Mutating a nanobody against Fibronectin-binding A

The starting design was a 112-residue nanobody that sat against strands and loops of Fibronectin-binding A from commelinids, using mainly its CDR2 and CDR3 loops. All structures and binding changes described here are computational predictions, not experimental observations.

Target sequence, possibly one domain of the protein: MNTADVAAEVKCLRRLIGMRCANVYDITPKTYLFKLMNSSGITESGESEKVLLLMESGVRLHTTQYVRDKNTTPSGFTLKLRKHIRTRRLEDVRQLGYDRIILFQFGLGSNAHFVILELYAQGNILLTDSDFNVMTLLRSHRLL

Starting nanobody: EVQLVESGGGLVQAGGSLRLSCVASGIIIEKSGLAWYRQPPGNERDWVATILRNYEMYADSVKGRFTVSRDNAKNTLYLQMNSLEPEDTATYYCWDLKNGIWGQGTLVTVSS

Predicted complex (target, then binder):
Amino acid sequence: MNTADVAAEVKCLRRLIGMRCANVYDITPKTYLFKLMNSSGITESGESEKVLLLMESGVRLHTTQYVRDKNTTPSGFTLKLRKHIRTRRLEDVRQLGYDRIILFQFGLGSNAHFVILELYAQGNILLTDSDFNVMTLLRSHRLL
Amino acid sequence: EVQLVESGGGLVQAGGSLRLSCVASGIIIEKSGLAWYRQPPGNERDWVATILRNYEMYADSVKGRFTVSRDNAKNTLYLQMNSLEPEDTATYYCWDLKNGIWGQGTLVTVSS
């Protein structure tokens, strides 16, 4: 995705603010699916709203209607994400100024966690606490 | 109220070095995500580097030449710029990820 694509996608994804993370699935080693649900649980028709958000590190970010081939045994990265963001409300989606890095905020205050997606080559997915301490990352790097 | 104040800009010859400072108030730099951006004359603001509590990221154009760091006792973010090139000429800004706050900028001019 180029800079303009990222900006447009972030604008569209801001409509998801307020939904809760129901679950996280790994599809491939670099591809993760976030199931988001309406926190109220009710639409005008009385049905729960569901959005499937796909993140592929270094490649793409978008919603999807269909994903069938989820891994039945979640990765360690998936388990760490579930531990910290499952049941949390998506509170913000922001493009970090170099345009191919996106921040997702789950929860508020000292209990907030950030998922940071890098869409450039060799990009990563990071999980941080509210003070931006990196708790886990998809691609192994030396931490400071 | 959060404020960021950049300093250390100036005129330098190609191949030279500068260290920029960004003094923060209203936030604790140790617990913040902070970034450096630059705006070349007549161009849009470009990302340079980001520092999280225990992770650093750099734009490809500055990797190996620029180093972001902080001094928690002084509540100050630094950008060490080495091997400067004329293309590095810009106004440099620090930016706070959490609050979306910009500093006023400091001008760096690199002459050939």
């Amino acid at each position: 995705m180029n800079t303009a694509d990222v900006a447009a996608e972030v604008k569209c994804l801001r409509r998801l603010i307020g939904m809760r993370c129901a679950n996280v699935y790994d599809i491939t080693p670099k591809t993760y699916l976030f199931k988001l649900m309406n926190s109220s649980g009710i639409t005008e028709s009385g049905e729960s709203e569901k959005v499937l958000l796909l993140m592929e590190s270094g490649v793409r970010l978008h919603t999807t209607q269909y994903v069938r081939d989820k891994n039945t045994t979640p990765s360690g990265f998936t388990l760490k994400l579930r531990k910290h963001i499952r049941t949390r409300r998506l509170e913000d989606v922001r493009q970090l100024g170099y345009d191919r890095i996106i921040l997702f905020q789950f929860g508020l205050g000292s209990n907030a966690h950030f998922v940071i997606l890098e869409l450039y080559a060799q990009g990563n997915i990071l999980l941080t606490d509210s003070d931006f301490n990196v708790m886990t990352l998809l691609r192994s790097h030396r931490l400071l | 109220e959060v404020q960021l104040v950049e300093s250390g800009g100036g005129l330098v010859q190609a191949g030279g070095s500068l260290r920029l400072s960004c003094v923060a108030s209203g936030i604790i730099i140790e617990k913040s995500g902070l970034a450096w951006y630059r705006q070349p004359p007549g161009n849009e603001r470009d990302w340079v580097a980001t520092i999280l509590r225990n992770y650093e990221m750099y734009a490809d154009s500055v990797k190996g030449r620029f180093t972001v760091s902080r001094d928690n006792a002084k509540n100050t973010l630094y950008l060490q710029m080495n091997s400067l090139e004329p293309e590095d000429t810009a106004t440099y800004y620090c930016w706070d990820l959490k609050n979306g706050i910009w500093g006023q900028g400091t001008l760096v001019t690199v002459s050939s």

In CDR2, Arg53 and Asn54 made backbone hydrogen bonds to target Phe132 and Leu144, respectively, while Tyr55 lay against target Leu126 and Val134. The binder's Leu52, Leu97 and Lys98 gathered around target Phe132, and its framework residue Trp47 rested on target Ile101. Each new design was made from the best one so far, called the parent, and compared with it.

The first design carried R53Q+G100K. Binder Arg53 had formed a salt bridge with target Asp131 and touched Asn133, whereas Gly100 in CDR3 had no lasting contact. Under R53Q+G100K, predicted affinity for the target went up, and this design became the parent. Gln53 kept the backbone bond to target Phe132, lay against Phe132 and Asn133, and hydrogen-bonded to the backbone of Asp131. Lys100 formed a salt bridge with target Asp92, although it also approached the like-charged Arg94. Some contacts elsewhere loosened, including that of binder Trp95 with target Leu96. Either mutation, or both, could have supplied the gain.

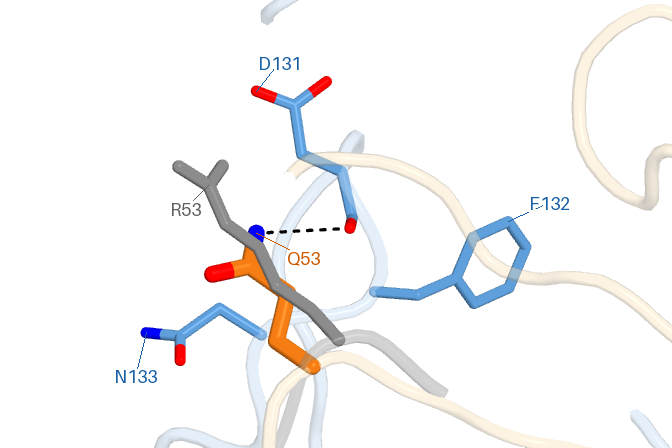
R53Q beside target Asp131, Phe132 and Asn133, with the old side chain in gray, the new one in orange and target residues in blue. Only one of the repeated predictions is pictured each time, with dashes for its possible hydrogen bonds; the discussion ignores those that don't recur across predictions.

Y55P changed the CDR2 tyrosine, which in this parent hydrogen-bonded to target Glu118 and touched Leu126, Val134 and His141. For the Y55P variant, predicted affinity declined sharply. No reliable bound arrangement emerged, so there were no new contacts to read. Proline lacks both the aromatic ring and the hydroxyl, and it restricts the backbone, any of which may have mattered.

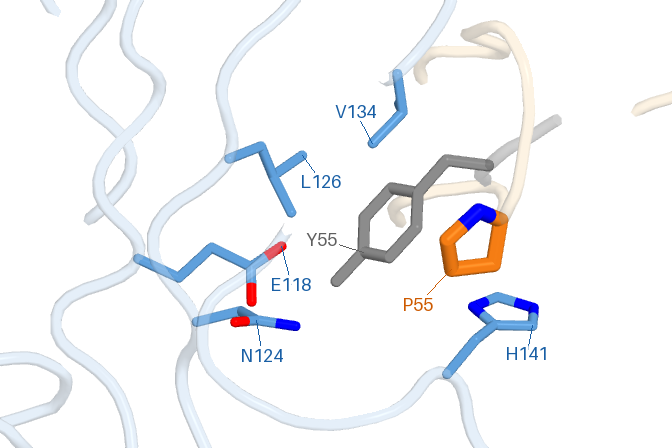
Y55P overlaid on the parent's pose, near target Glu118, Leu126, Val134 and His141.

L97R replaced a CDR3 leucine that rested on target Phe132. In terms of predicted binding, L97R was a step backward from the parent. The arginine still touched target Phe132 and also reached Phe114. A charged group is costly to remove from water, so this aromatic patch probably suited leucine better despite the added contact.

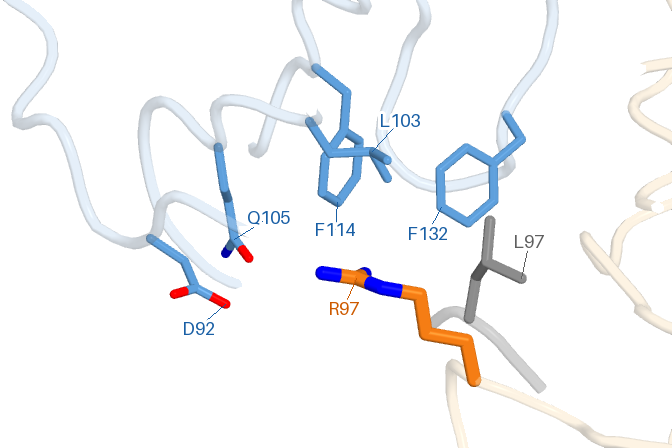
L97R with target Leu103, Phe114 and Phe132.

W95R altered another CDR3 residue, a tryptophan that only grazed target Arg94. The variant's modelled binding underperformed the parent's. Arg95 found no stable partner, although binder Lys98 gained a hydrogen bond to the backbone of target Ser130. The contacts did not explain the loss; perhaps the tryptophan supported the nanobody's own loop.

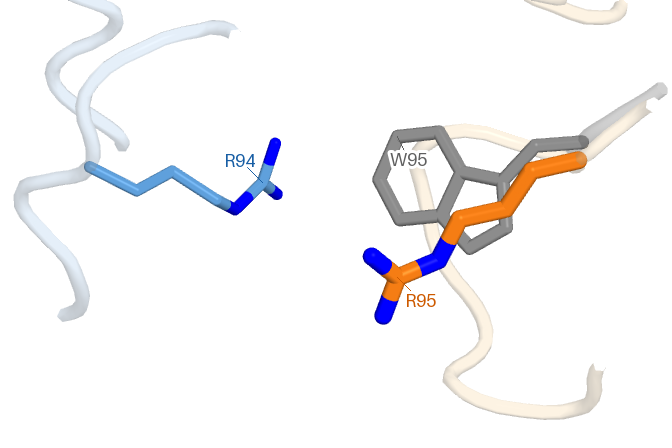
W95R near target Arg94.

T50Y+Y55N put a tyrosine at one CDR2 position and removed it from another. Thr50 had brushed target Leu96, while Tyr55 had engaged target Glu118 and the surface around Leu126. Under T50Y+Y55N, computed affinity went down steeply, and the binder could not be placed with confidence. Losing Tyr55 was a plausible cause, given Y55P, but crowding by the new tyrosine could not be excluded.

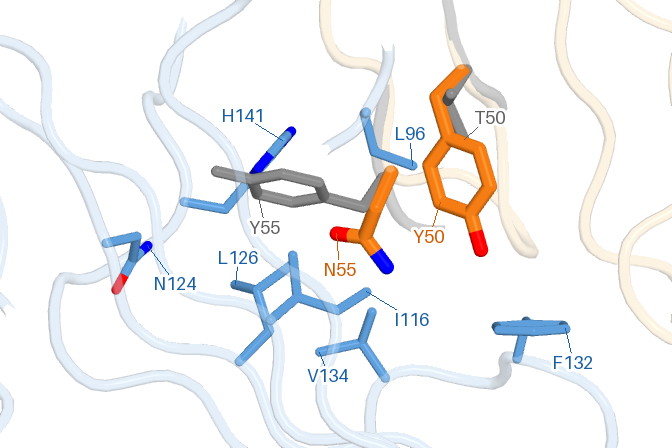
T50Y+Y55N superimposed on the parent's pose, with target Leu96, Ile116, Leu126 and Val134.

M57N+K98H spanned two loops. Met57 in CDR2 had leaned on target Ile101, and Lys98 in CDR3 had formed a salt bridge with target Asp131. For this variant, predicted affinity declined. Asn57 hydrogen-bonded to target Glu118, and His98 settled against target Phe132. These contacts apparently did not repay the lost hydrophobic packing and charge pair, though the two mutations could not be judged separately.

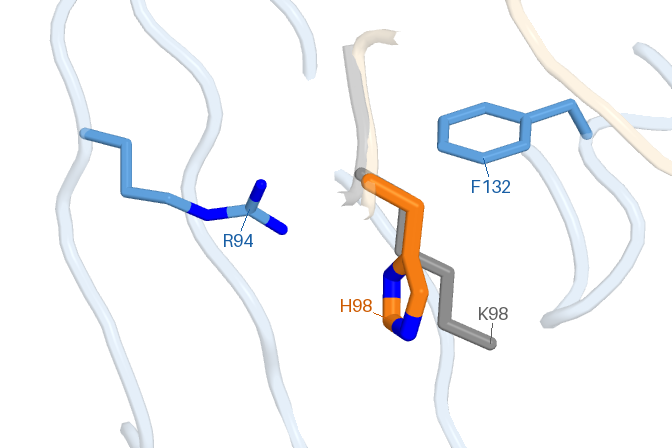
K98H near target Arg94 and Phe132, with the parent laid onto the variant's pose.

Y55F removed only the hydroxyl of binder Tyr55, the group suited to its hydrogen bond with target Glu118. In predicted binding, Y55F was a step back from the parent. The phenylalanine stayed on target Leu126 and Val134, but the Glu118 bond and the His141 contact were gone. This suggested that the site rewarded a polar tip as well as a ring.

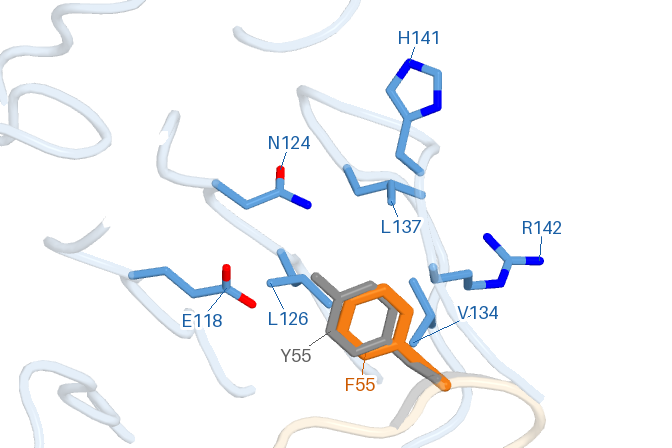
Y55F among target Glu118, Leu126, Val134 and His141.

A59R+L97W enlarged two side chains. Ala59 in CDR2 had scarcely reached target Asp99, and Leu97 had sat on target Phe132. The variant was predicted to underperform the parent in binding. Arg59 touched target Asp99 without forming a salt bridge, and Trp97 spread across target Arg94, Leu96 and Phe132. The contacts offered no clear cause, but as with L97R, touching more of the target did not make a better design.

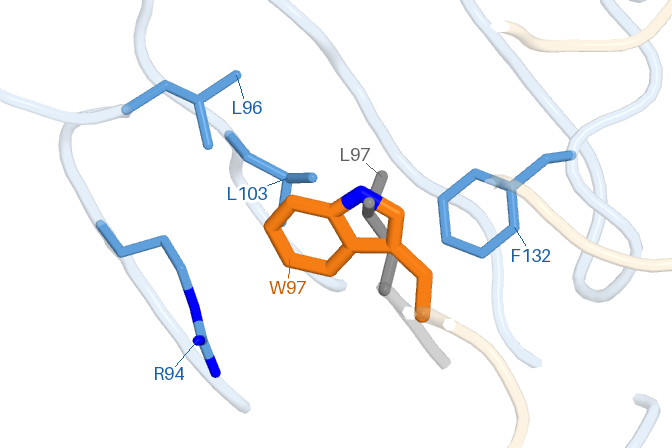
L97W with target Arg94, Leu96, Leu103 and Phe132.

E56I replaced a CDR2 glutamate that had no persistent target contact in the parent. Under E56I, predicted affinity went up greatly, and the mutation joined R53Q+G100K in a new parent. Ile56 packed against target Leu144. Its neighbors also engaged more closely, with Asn54 reaching target Leu143 and Tyr55 touching and hydrogen-bonding to target Arg142. A branched hydrophobic side chain probably matched the leucine better than a carboxylate did, helping the end of the target chain settle against CDR2.

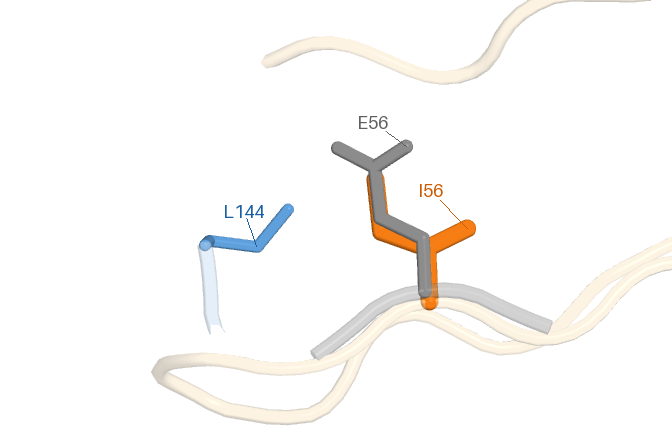
E56I beside target Leu144.

Y55F was then made in this parent, where Tyr55 hydrogen-bonded to target Glu118, Asn124 and Arg142 and lay against Leu126, Val134 and Leu137. For this variant, modelled affinity declined markedly. Phe55 retained only the packing on target Leu126 and Val134, and new contacts elsewhere, including a bond from framework Tyr37 to the backbone of target Gly97, did not compensate. The same mutation cost more than before, probably because the hydroxyl now served a richer polar network.

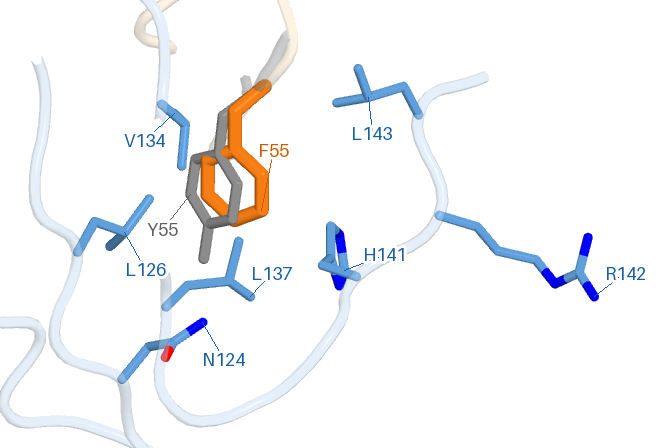
Y55F with target Asn124, Leu126, Leu137 and Arg142.

L52R+L97S changed the CDR2 and CDR3 leucines that both rested on target Phe132. In terms of expected binding, the pair was a large step backward from the parent. The prediction gave no trustworthy placement for the binder. A charged residue and a small polar one likely removed the hydrophobic cover from the phenylalanine, although the share of each was unknown.

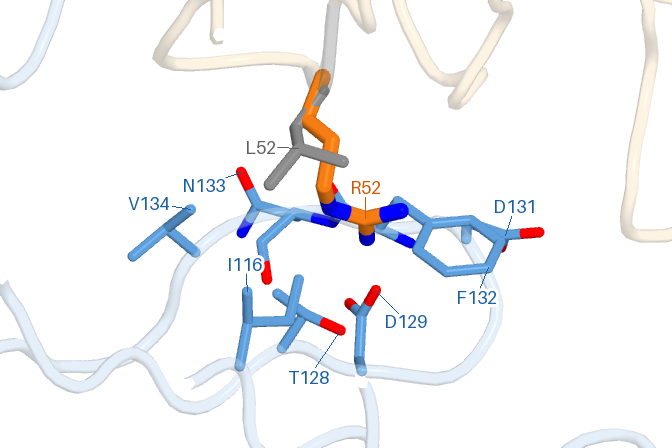
L52R laid onto the parent's pose, near target Ile116, Phe132 and Val134.

N54I+I56W lay within CDR2. Asn54 had hydrogen-bonded to target Asn133 and to the backbones of Val134 and Leu144, while Ile56 had packed against that same leucine. The variant's computed binding fell far short of the parent's. Ile54 touched target Val134 and Leu143 but made none of those bonds, and Trp56 remained on target Leu144. Binder Gln53 gained a bond to target Asn133 but lost its backbone pairing with Phe132. Lost hydrogen bonding was a likely cause, though the tryptophan's bulk may have contributed.

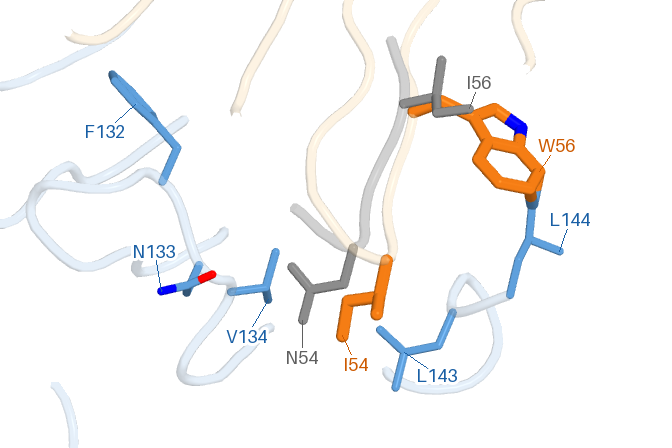
N54I+I56W with target Asn133, Val134, Leu143 and Leu144.

Q53Y revisited the CDR2 glutamine that bonded to the backbones of target Asp131 and Phe132. Under Q53Y, predicted affinity went down substantially. Tyr53 kept the backbone bond to target Phe132 but lost both the packing on it and the bond to Asp131. Next door, Asn54 let go of target Asn133 and Leu143. The rigid ring may have fitted poorly where a slender, flexible side chain had lain, disturbing its neighbor.

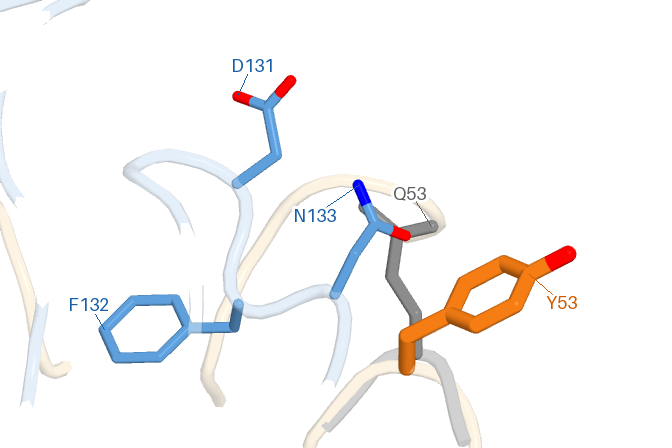
Q53Y beside target Asp131, Phe132 and Asn133.

N54Q added one methylene to the CDR2 asparagine that bonded to target Asn133, Val134 and Leu144 and touched Leu143. For the N54Q variant, predicted affinity improved, and it became the parent. Gln54 preserved the hydrogen bonds while giving up the contact with target Leu143. Binder Leu52 now reached target Ile116, and binder Tyr55 no longer touched target Val134. The longer amide may have let the loop sit more comfortably, though the contacts did not establish this.

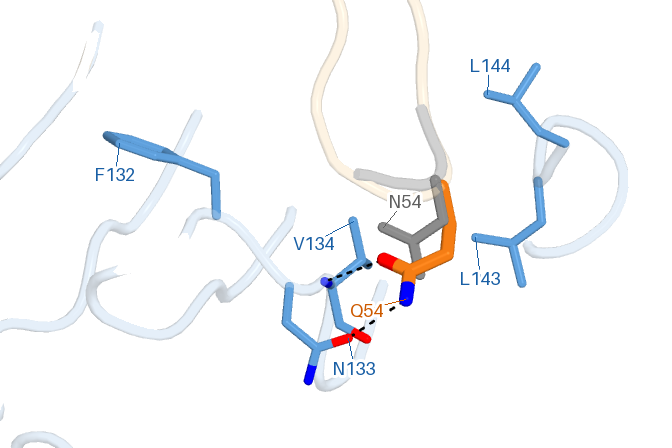
N54Q with target Asn133, Val134, Leu143 and Leu144.

A59S added a hydroxyl to the CDR2 alanine that lightly touched target Asp99. In terms of predicted binding, A59S was neither a clear gain nor a clear loss, and the parent was kept. Ser59 hydrogen-bonded to target Asp99, but such a bond may simply have replaced one to water.

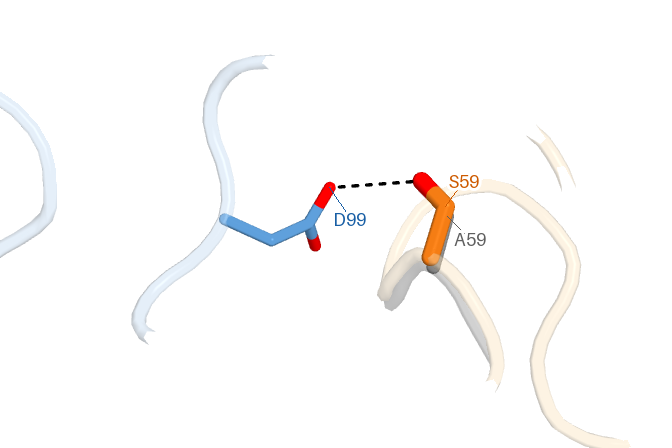
A59S near target Asp99.

The best design overall carried R53Q+N54Q+E56I+G100K. Its interface was modelled with confidence, and it was predicted to bind far better than the starting nanobody.

Final nanobody: EVQLVESGGGLVQAGGSLRLSCVASGIIIEKSGLAWYRQPPGNERDWVATILQQYIMYADSVKGRFTVSRDNAKNTLYLQMNSLEPEDTATYYCWDLKNKIWGQGTLVTVSS

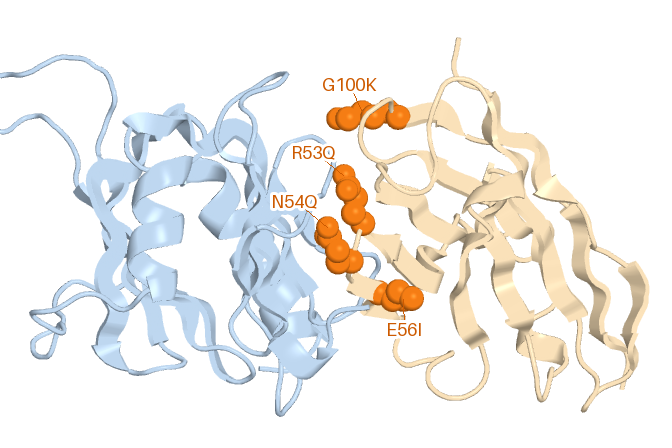
The whole final complex, with the target in pale blue, the binder in pale orange and the side chains of R53Q+N54Q+E56I+G100K as orange spheres.

Against this target, the predictions favored an interface carried by CDR2. Binder position 55 called for tyrosine, with its ring on target Leu126 and Leu137 and hydrogen bonds to Glu118, Asn124 and Arg142. Positions 53 and 54 did best with glutamines, flexible amides bonding along target Asp131 to Val134, and position 56 with a hydrophobic isoleucine against target Leu144. The favored design also kept Leu52 and Leu97 on target Phe132, Trp47 and Met57 on target Leu96 and Ile101, and Lys98 paired with target Asp131. The value of binder Lys100 remained uncertain, since it was never tested alone and its salt bridge was absent from the final complex.

The predictions disfavored removing even the hydroxyl from binder Tyr55, placing tyrosine at position 53 or arginine at 95, and swapping the leucines around target Phe132 for charged or polar residues. Added bulk or an extra hydrogen bond was not enough in itself. The better designs matched each side chain to the chemistry facing it while preserving the backbone bonds of CDR2.